# Redesigning a nanobody against a putative acyl carrier protein

A histidine on one of the target's helices marked this binding site, with a tryptophan, a tyrosine and a glutamate from the starting nanobody gathered around it. The target was a putative acyl carrier protein from Mycobacteriales, and the sequence used may be just one domain of it.

Target sequence: METLSPQFDARIRSVLDKLGKMPVAASDIDSASDLYDSGLTSHSSVNVMIGLEDEFDIEFPDSMLQKSTFASIDAISAAVSQLAG

Starting nanobody (VHH): EVQLVESGGGLVQPGGSLRLSCAASRFDIEDQWMYWVRQAPGKGLEWVSEIEPYRGDTKYPDSVKGRFTISRDNAKNTLYLQMNSLRPEDTAVYYCAALVIDYIGGEEDWNIYRGQGTLVTVSS

Predicted structure:
Amino acid sequence: METLSPQFDARIRSVLDKLGKMPVAASDIDSASDLYDSGLTSHSSVNVMIGLEDEFDIEFPDSMLQKSTFASIDAISAAVSQLAG
Amino acid sequence: EVQLVESGGGLVQPGGSLRLSCAASRFDIEDQWMYWVRQAPGKGLEWVSEIEPYRGDTKYPDSVKGRFTISRDNAKNTLYLQMNSLRPEDTAVYYCAALVIDYIGGEEDWNIYRGQGTLVTVSS
């Protein structure tokens, strides 16, 4: 996971804007920044997870259904890349 | 370890009703957010219902509002989805899910658990 796909980054940010319920736009969040510090909650993370599975046509394995997987745009991108690739 | 086991799916005619069950183990469902999610054939996942810890406030998307009711029996540690006025577009695998929050060293941590699903087919 050396580089992020531009196509994943934009799609991830779109899901976050729709479902994350954060007080800031996803475009204003650095990809390495902690999303929980930006307002993502445990509850909204569930909605984001479902939205990501729908957007990328993937199923997160049980091992990824944890707080760290959704901690940043980079973390989400790494998980999606592993499952989609 | 946490387990969620769905049951109650099957074949039903349009306009019919079904009640899905989700037996939970290794955590108390009253203490956590609980959800129903579905996946229709060839489609992505759709959130169907949620119930809030303790107070038990519920939410539904417009696609099922008024037809589906999420509920729980805390004594049996079982979540339910009552589905009425079923339509062919409700055909899907239905998954029970839980957001289980723990505190480790005074810090919040959490995991999402999801069952294996139960198939509901609505067809003439």

All structures and binding changes here were predicted and scored by computer, not measured in the lab. Residues are numbered sequentially along each chain, not by an antibody scheme.

That histidine, the target's His43, met the nanobody's first two binding loops, CDR1 and CDR2. The third loop, CDR3, lay against target Ser42, Val46 and Met49 and made backbone hydrogen bonds with Leu65 and Lys67. The nanobody's framework also took part, reaching target Ile50, Glu53 and Phe60. In each round, a script chose replacements and applied them to the best design so far.

Round 1. The first replacements were p.Trp33Thr in CDR1 and p.Asp102Thr in CDR3. Trp33 had rested against the target's His43, while Asp102 had no stable contact. The pair ranked lower than the starting design and was dropped. Thr33 still touched the histidine and even added a hydrogen bond, but the binder's Tyr35 stopped packing against it. A small polar group may have been a poor substitute for a broad ring, although the two replacements were not tested apart.

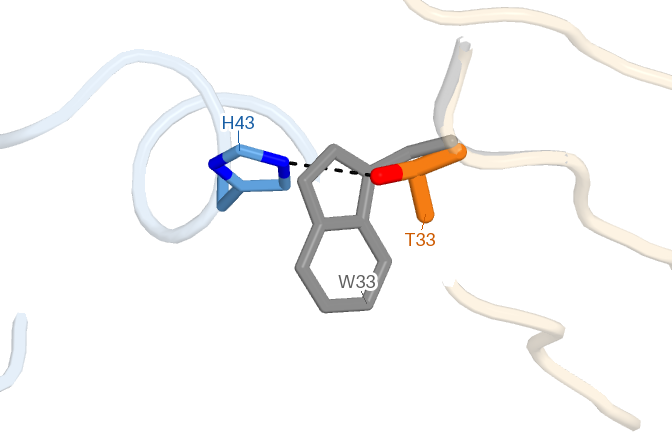
The p.Trp33Thr replacement beside target His43, with the old side chain in gray, the new one in orange and the target in blue. Each close-up shows one of several predicted models, with close polar atoms joined by dashes; the text goes by what most predictions agree on, which may be fewer bonds.

Round 2. Next, p.Gln32Ser in CDR1 was paired with p.Trp110Phe in CDR3. Gln32 had no lasting contact, whereas Trp110 lay against target Tyr36, Ser42, Ser45, Gln66 and Lys67, its backbone hydrogen-bonded to that of Lys67. The result ranked higher and became the best design so far, carrying both replacements forward. Phe110 kept all those contacts except Gln66, and target Ser42 gained packing from the binder's Ile101 and a hydrogen bond from its Glu108. The smaller ring may have let the loop settle closer, but this round alone could not assign the credit.

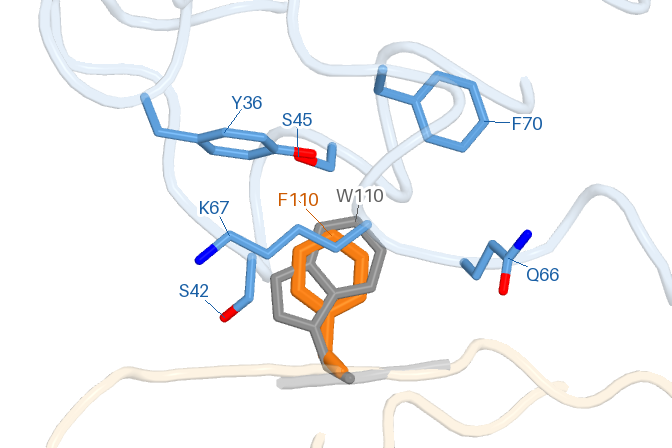
The p.Trp110Phe replacement among target Tyr36, Ser42, Ser45, Gln66, Lys67 and Phe70.

Round 3. The replacement p.Tyr35Leu changed a CDR1 residue that hydrogen-bonded to target His43 and leaned on both His43 and Val46. This variant was expected to be a weaker binder, so the tyrosine stayed. Leu35 reached only Val46. Leucine could supply hydrophobic contact, but it lacked the ring and hydroxyl that probably made tyrosine a good partner for the histidine.

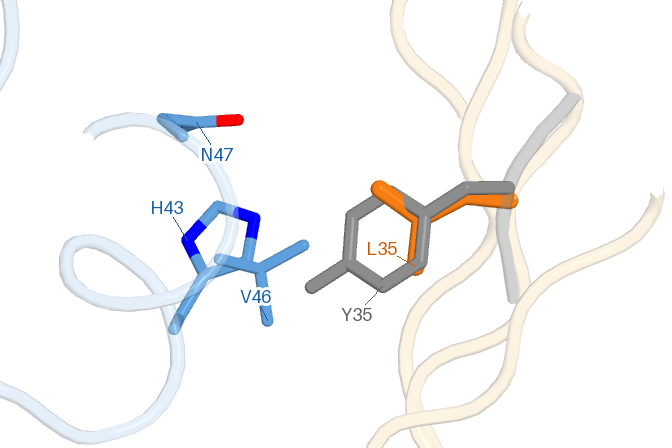
The p.Tyr35Leu replacement with target His43, Val46 and Asn47.

Round 4. This round combined p.Glu50Leu in CDR2 with p.Phe110Glu. Glu50 had made a hydrogen bond to target His43, and Phe110 had occupied the patch formed by target Tyr36, Ser42, Ser45 and Lys67. The combination was far inferior by the score and was discarded. The nanobody could not be placed reliably on the target, leaving no new contacts to interpret. Putting a charge where a ring had packed was plausibly costly, but so was losing a polar group at position 50.

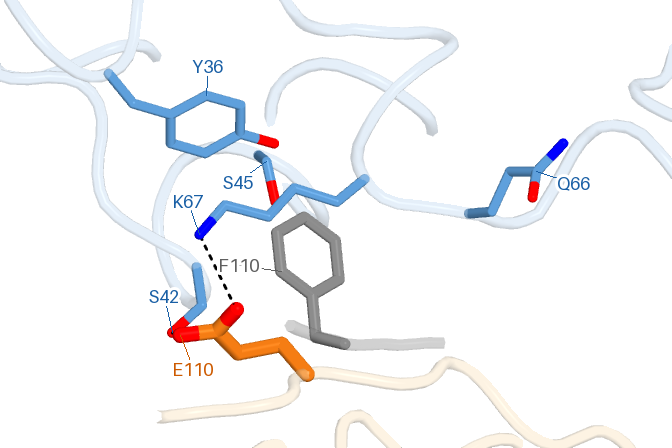
The p.Phe110Glu replacement with target Tyr36, Ser42, Ser45, Gln66 and Lys67.

Round 5. A single replacement, p.Phe110Ser, exchanged the ring beside target Tyr36 and Lys67 for a short polar side chain. It ranked far lower, and Phe110 was retained. Ser110 only grazed target Ser42, Gln66 and Lys67. The binder's Leu99 also lost contact with target His43, and its Glu108 lost a backbone hydrogen bond to Lys67. This suggested that the ring both filled its own patch and steadied the surrounding loop.

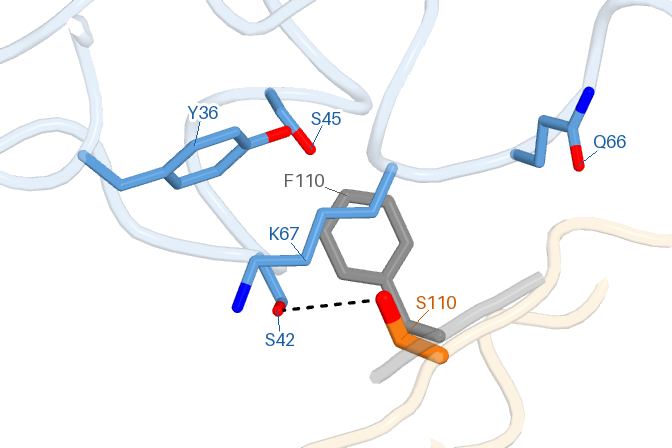
The p.Phe110Ser replacement with target Tyr36, Ser42, Ser45, Gln66 and Lys67.

Round 6. In CDR2, p.Arg55Thr replaced an arginine that had no consistent contact with the target. The ranking was essentially unchanged, and the replacement was not kept. Thr55 found no partner either, as might be expected for a position outside the interface. The binder's Ile101 and Glu108 both let go of target Ser42, apparently at little cost.

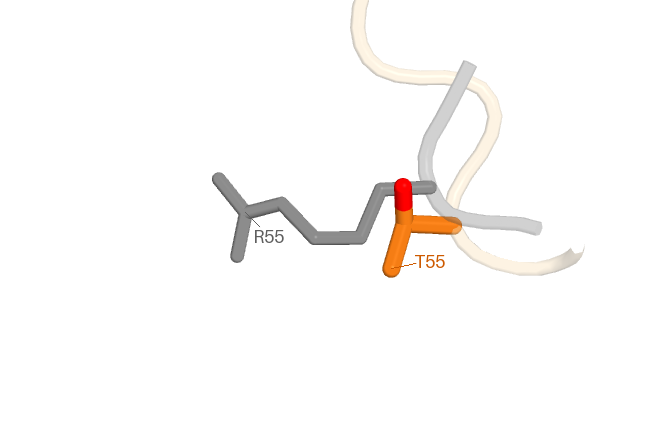
The p.Arg55Thr replacement, with no target residue close enough to be drawn.

Round 7. With p.Glu50Ile, a branched hydrocarbon took the place of the glutamate that hydrogen-bonded to target His43. The prediction was for a much weaker binder, and the variant was set aside. Ile50 made no stable contact with the target. A close approach between two positive charges, binder Lys59 and target Lys21, also disappeared, but any relief was evidently too small to compensate. The cost could have come from losing the hydrogen bond or from placing a nonpolar group in polar surroundings.

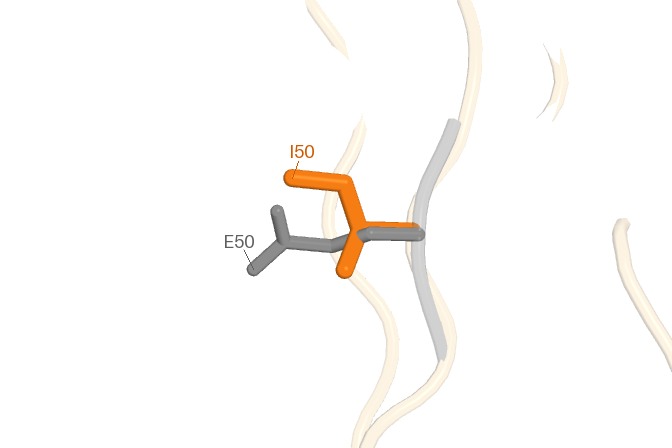
The p.Glu50Ile replacement, with the old binder laid onto the new pose and no target residue near enough to be drawn.

Round 8. The replacements p.Tyr35Asp and p.Ile112Val came together. Tyr35 had engaged target His43 and Val46, while Ile112 in CDR3 sat against target Val46, Met49 and Leu65 and shared a backbone hydrogen bond with Leu65. The design ranked far lower and went no further. Asp35 merely brushed Val46 and Asn47, and Val112 kept only Met49 and the backbone bond. The binder's Glu50 gained packing against His43, but its Leu99 and Ile101 lost their contacts with His43 and Ser42, respectively. Both new side chains were shorter and withdrew hydrophobic cover from Val46, so either could have contributed.

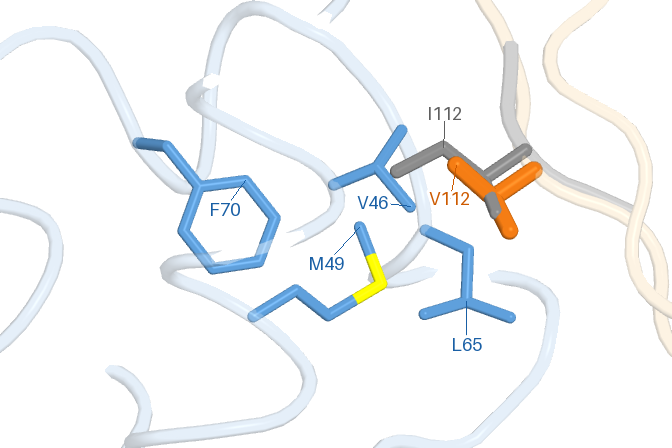
The p.Ile112Val replacement with target Val46, Met49, Leu65 and Phe70.

Round 9. The replacement p.Phe110Trp restored the original residue where phenylalanine had been touching target Tyr36, Ser42, Ser45 and Lys67, leaving the binder's Ser32 in place. By the score it was inferior, so Phe110 remained. Tryptophan regained Gln66 but lacked the backbone hydrogen bond with Lys67, and the binder's Leu99 and Ile101 came away from His43 and Ser42. This comparison isolated the advantage of phenylalanine, probably because the bulkier double ring fitted the loop less neatly against the target.

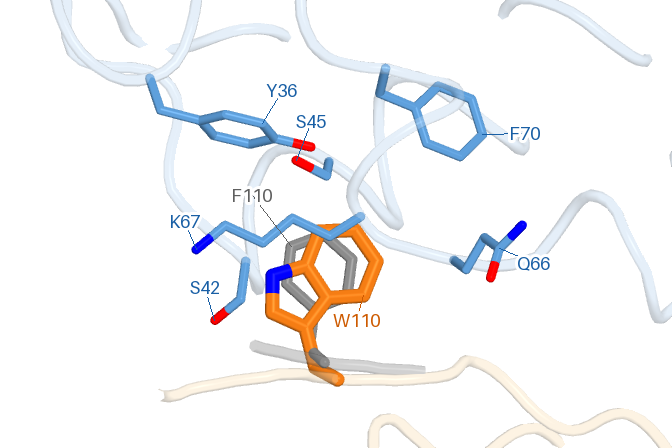
The p.Phe110Trp replacement among target Tyr36, Ser42, Ser45, Gln66, Lys67 and Phe70.

Round 10. At the same position, p.Phe110Val put a small hydrophobic side chain in place of the ring that met target Tyr36, Ser42, Ser45 and Lys67. The variant was expected to be a far weaker binder and was rejected. No dependable bound arrangement emerged. Hydrophobic character alone seemed insufficient here, perhaps because valine lacked the reach and flat face of a ring.

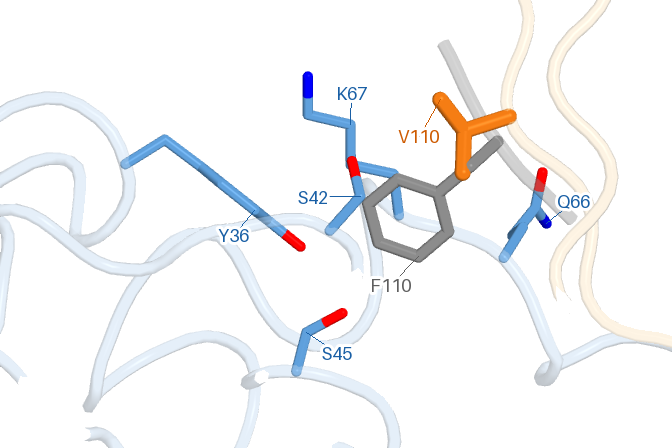
The p.Phe110Val replacement with target Tyr36, Ser42, Ser45, Gln66 and Lys67.

Round 11. Near the start of CDR3, p.Leu99Asn replaced a leucine nestled against target Ser42, His43 and Val46. It ranked lower, and the leucine was kept. Asn99 still touched Ser42 and Val46 and formed hydrogen bonds to both the side chain and backbone of Ser42. However, it lost His43, and the binder's Glu108 lost its own bond to Ser42. A polar group gives up water on entering an interface, and the new bonds may not have repaid that cost.

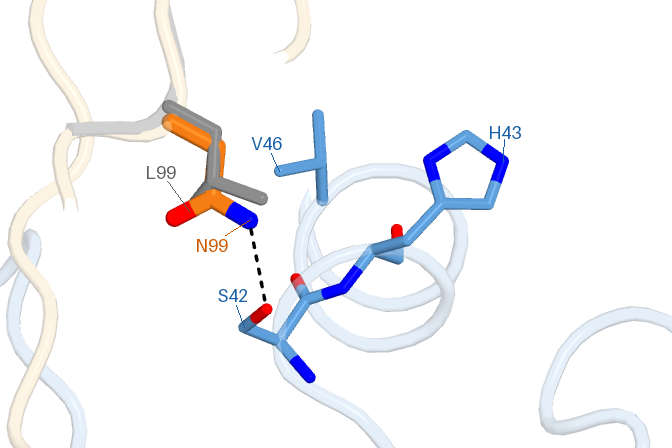
The p.Leu99Asn replacement with target Ser42, His43 and Val46.

Round 12. The replacement p.Ile101Leu moved the branch point of a CDR3 side chain that rested on target Ser42. The result ranked about level with the best design so far and was not adopted. Leu101 made only glancing contact with Ser42, and the hydrogen bond from the binder's Glu108 to that serine disappeared. As in round 6, these contacts appeared dispensable.

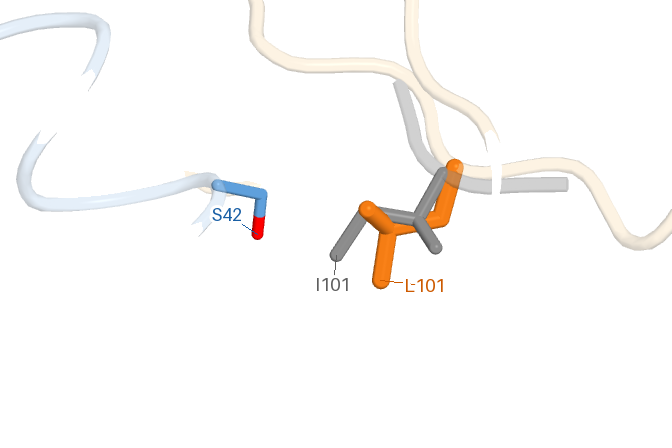
The p.Ile101Leu replacement beside target Ser42.

Round 13. Neighbors in CDR3 changed together in p.Asn111Val and p.Ile112Phe. Asn111 had skimmed target Leu65 and Gln66, and Ile112 had covered target Val46, Met49 and Leu65. The pair proved far inferior by the score and was abandoned. Both new residues kept their predecessors' partners, but the binder's Val37, Leu99 and Ile101 lost contact with target Ile50, His43 and Ser42, respectively. The larger Phe112 may have propped the surfaces apart, though an effect of Val111 on the loop could not be excluded.

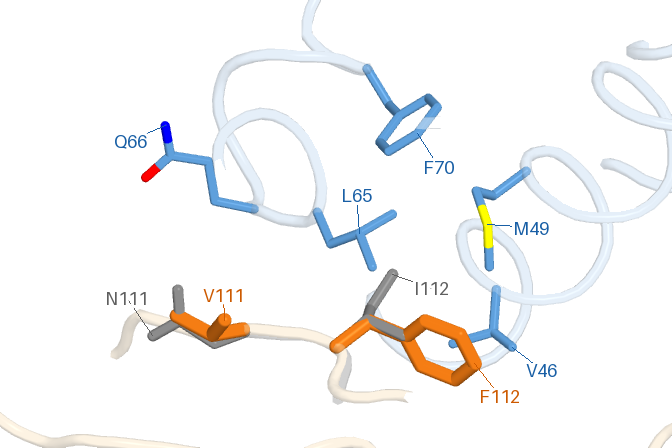
The p.Ile112Phe and p.Asn111Val replacements with target Val46, Met49, Leu65, Gln66 and Phe70.

Round 14. With p.Ile101Val, the side chain lying against target Ser42 became one carbon shorter. This variant was expected to be a stronger binder and took over as the best design so far. Val101 touched Ser42 only lightly, and the binder's Glu108 lost its hydrogen bond to that residue. Leucine had produced the same pattern without a gain, so the contacts did not explain the result.

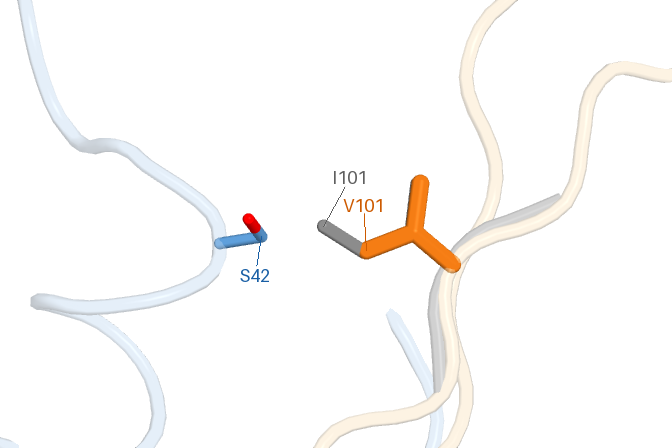
The p.Ile101Val replacement beside target Ser42.

Round 15. Back in CDR1, p.Trp33Gln exchanged the ring next to target His43 for a flexible amide. The design ranked lower, leaving Trp33 in place. Gln33 still lay against the histidine, so the partner was unchanged. A broad, rigid aromatic surface probably made the better contact, a reading that also fitted the threonine in round 1.

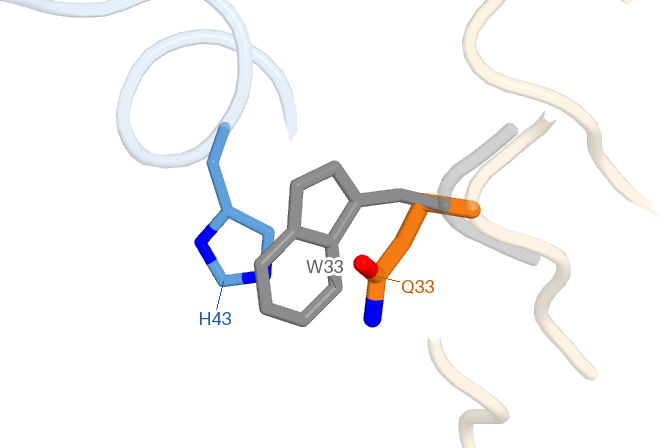
The p.Trp33Gln replacement beside target His43.

Round 16. This round joined p.Asp109Glu with p.Phe110Lys. Asp109 had made marginal contact with target Lys67, while Phe110 sat against Tyr36, Ser42, Ser45 and Lys67. A far weaker binder was predicted, and neither replacement was kept. The modelled complex was too uncertain for contacts to be assigned. Losing the ring and adding a positive charge near the target's Lys67 seemed the likelier cause, given the earlier results at position 110, but Glu109 was not tested alone.

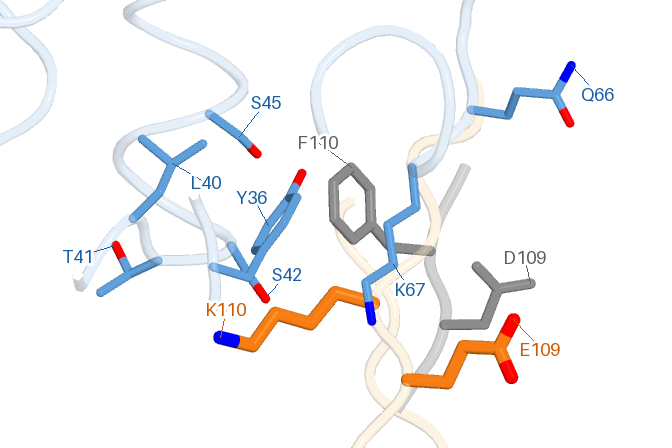
The p.Phe110Lys and p.Asp109Glu replacements with target Tyr36, Leu40, Thr41, Ser42, Ser45, Gln66 and Lys67.

Round 17. The replacement p.Glu50Asn put a shorter, neutral amide where glutamate had hydrogen-bonded to target His43. It was superior by the score and was carried forward. Asn50 only just reached the histidine, so its contacts offered no clear reason for the gain. The result did suggest that the lost hydrogen bond alone had not caused the drop with isoleucine in round 7. The position may have suited a polar side chain that avoided the cost of partly burying a charge.

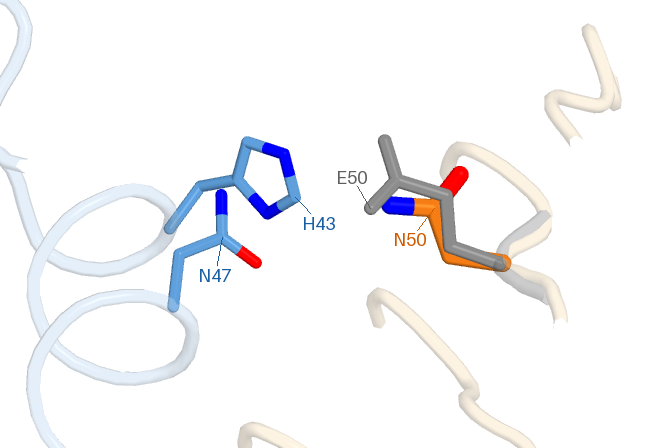
The p.Glu50Asn replacement with target His43 and Asn47.

The design from round 17 was the best overall and ranked far higher than the start. It carried p.Gln32Ser, p.Glu50Asn, p.Ile101Val and p.Trp110Phe. Its interface was predicted with confidence and once again included the hydrogen bond from the binder's Glu108 to target Ser42.

Final nanobody: EVQLVESGGGLVQPGGSLRLSCAASRFDIEDSWMYWVRQAPGKGLEWVSNIEPYRGDTKYPDSVKGRFTISRDNAKNTLYLQMNSLRPEDTAVYYCAALVVDYIGGEEDFNIYRGQGTLVTVSS

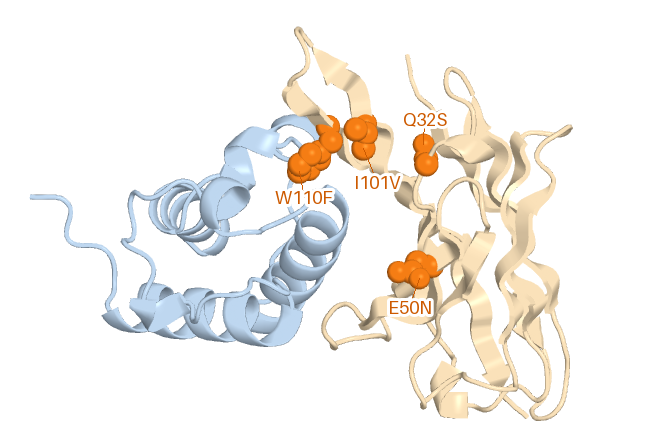
The whole final complex, with the target in pale blue, the binder in pale orange and the side chains that differ from the start as orange spheres.

Around the target's His43, the predictions favored aromatic and hydrophobic partners on the binder: tryptophan at 33, a hydrogen-bonding tyrosine at 35 and leucine at 99. Nearby, position 50 did best with a neutral polar asparagine. Valine was preferred at 101 despite its slight contact, while the contribution of Ser32 remained unknown.

Further along CDR3, they favored phenylalanine at 110 against target Tyr36, Ser42, Ser45 and Lys67, and isoleucine at 112 over target Val46, Met49 and Leu65, although alternatives at 112 were only tried in pairs. Both positions also bonded backbone to backbone with the target. The framework supplied contacts that were never varied: Val37 against target Ile50, Leu45 against target Glu53, and Arg114 forming a salt bridge with Glu53 and a hydrogen bond to the backbone of target Phe60.

The choices to avoid, by these predictions, were small or charged residues at 110 and, less severely, tryptophan there, along with a hydrophobic residue at 50 or the loss of either ring at 33 and 35. Designs that gave up packing around the target's His43 for new hydrogen bonds ranked lower, so the predictions favored keeping that histidine well covered.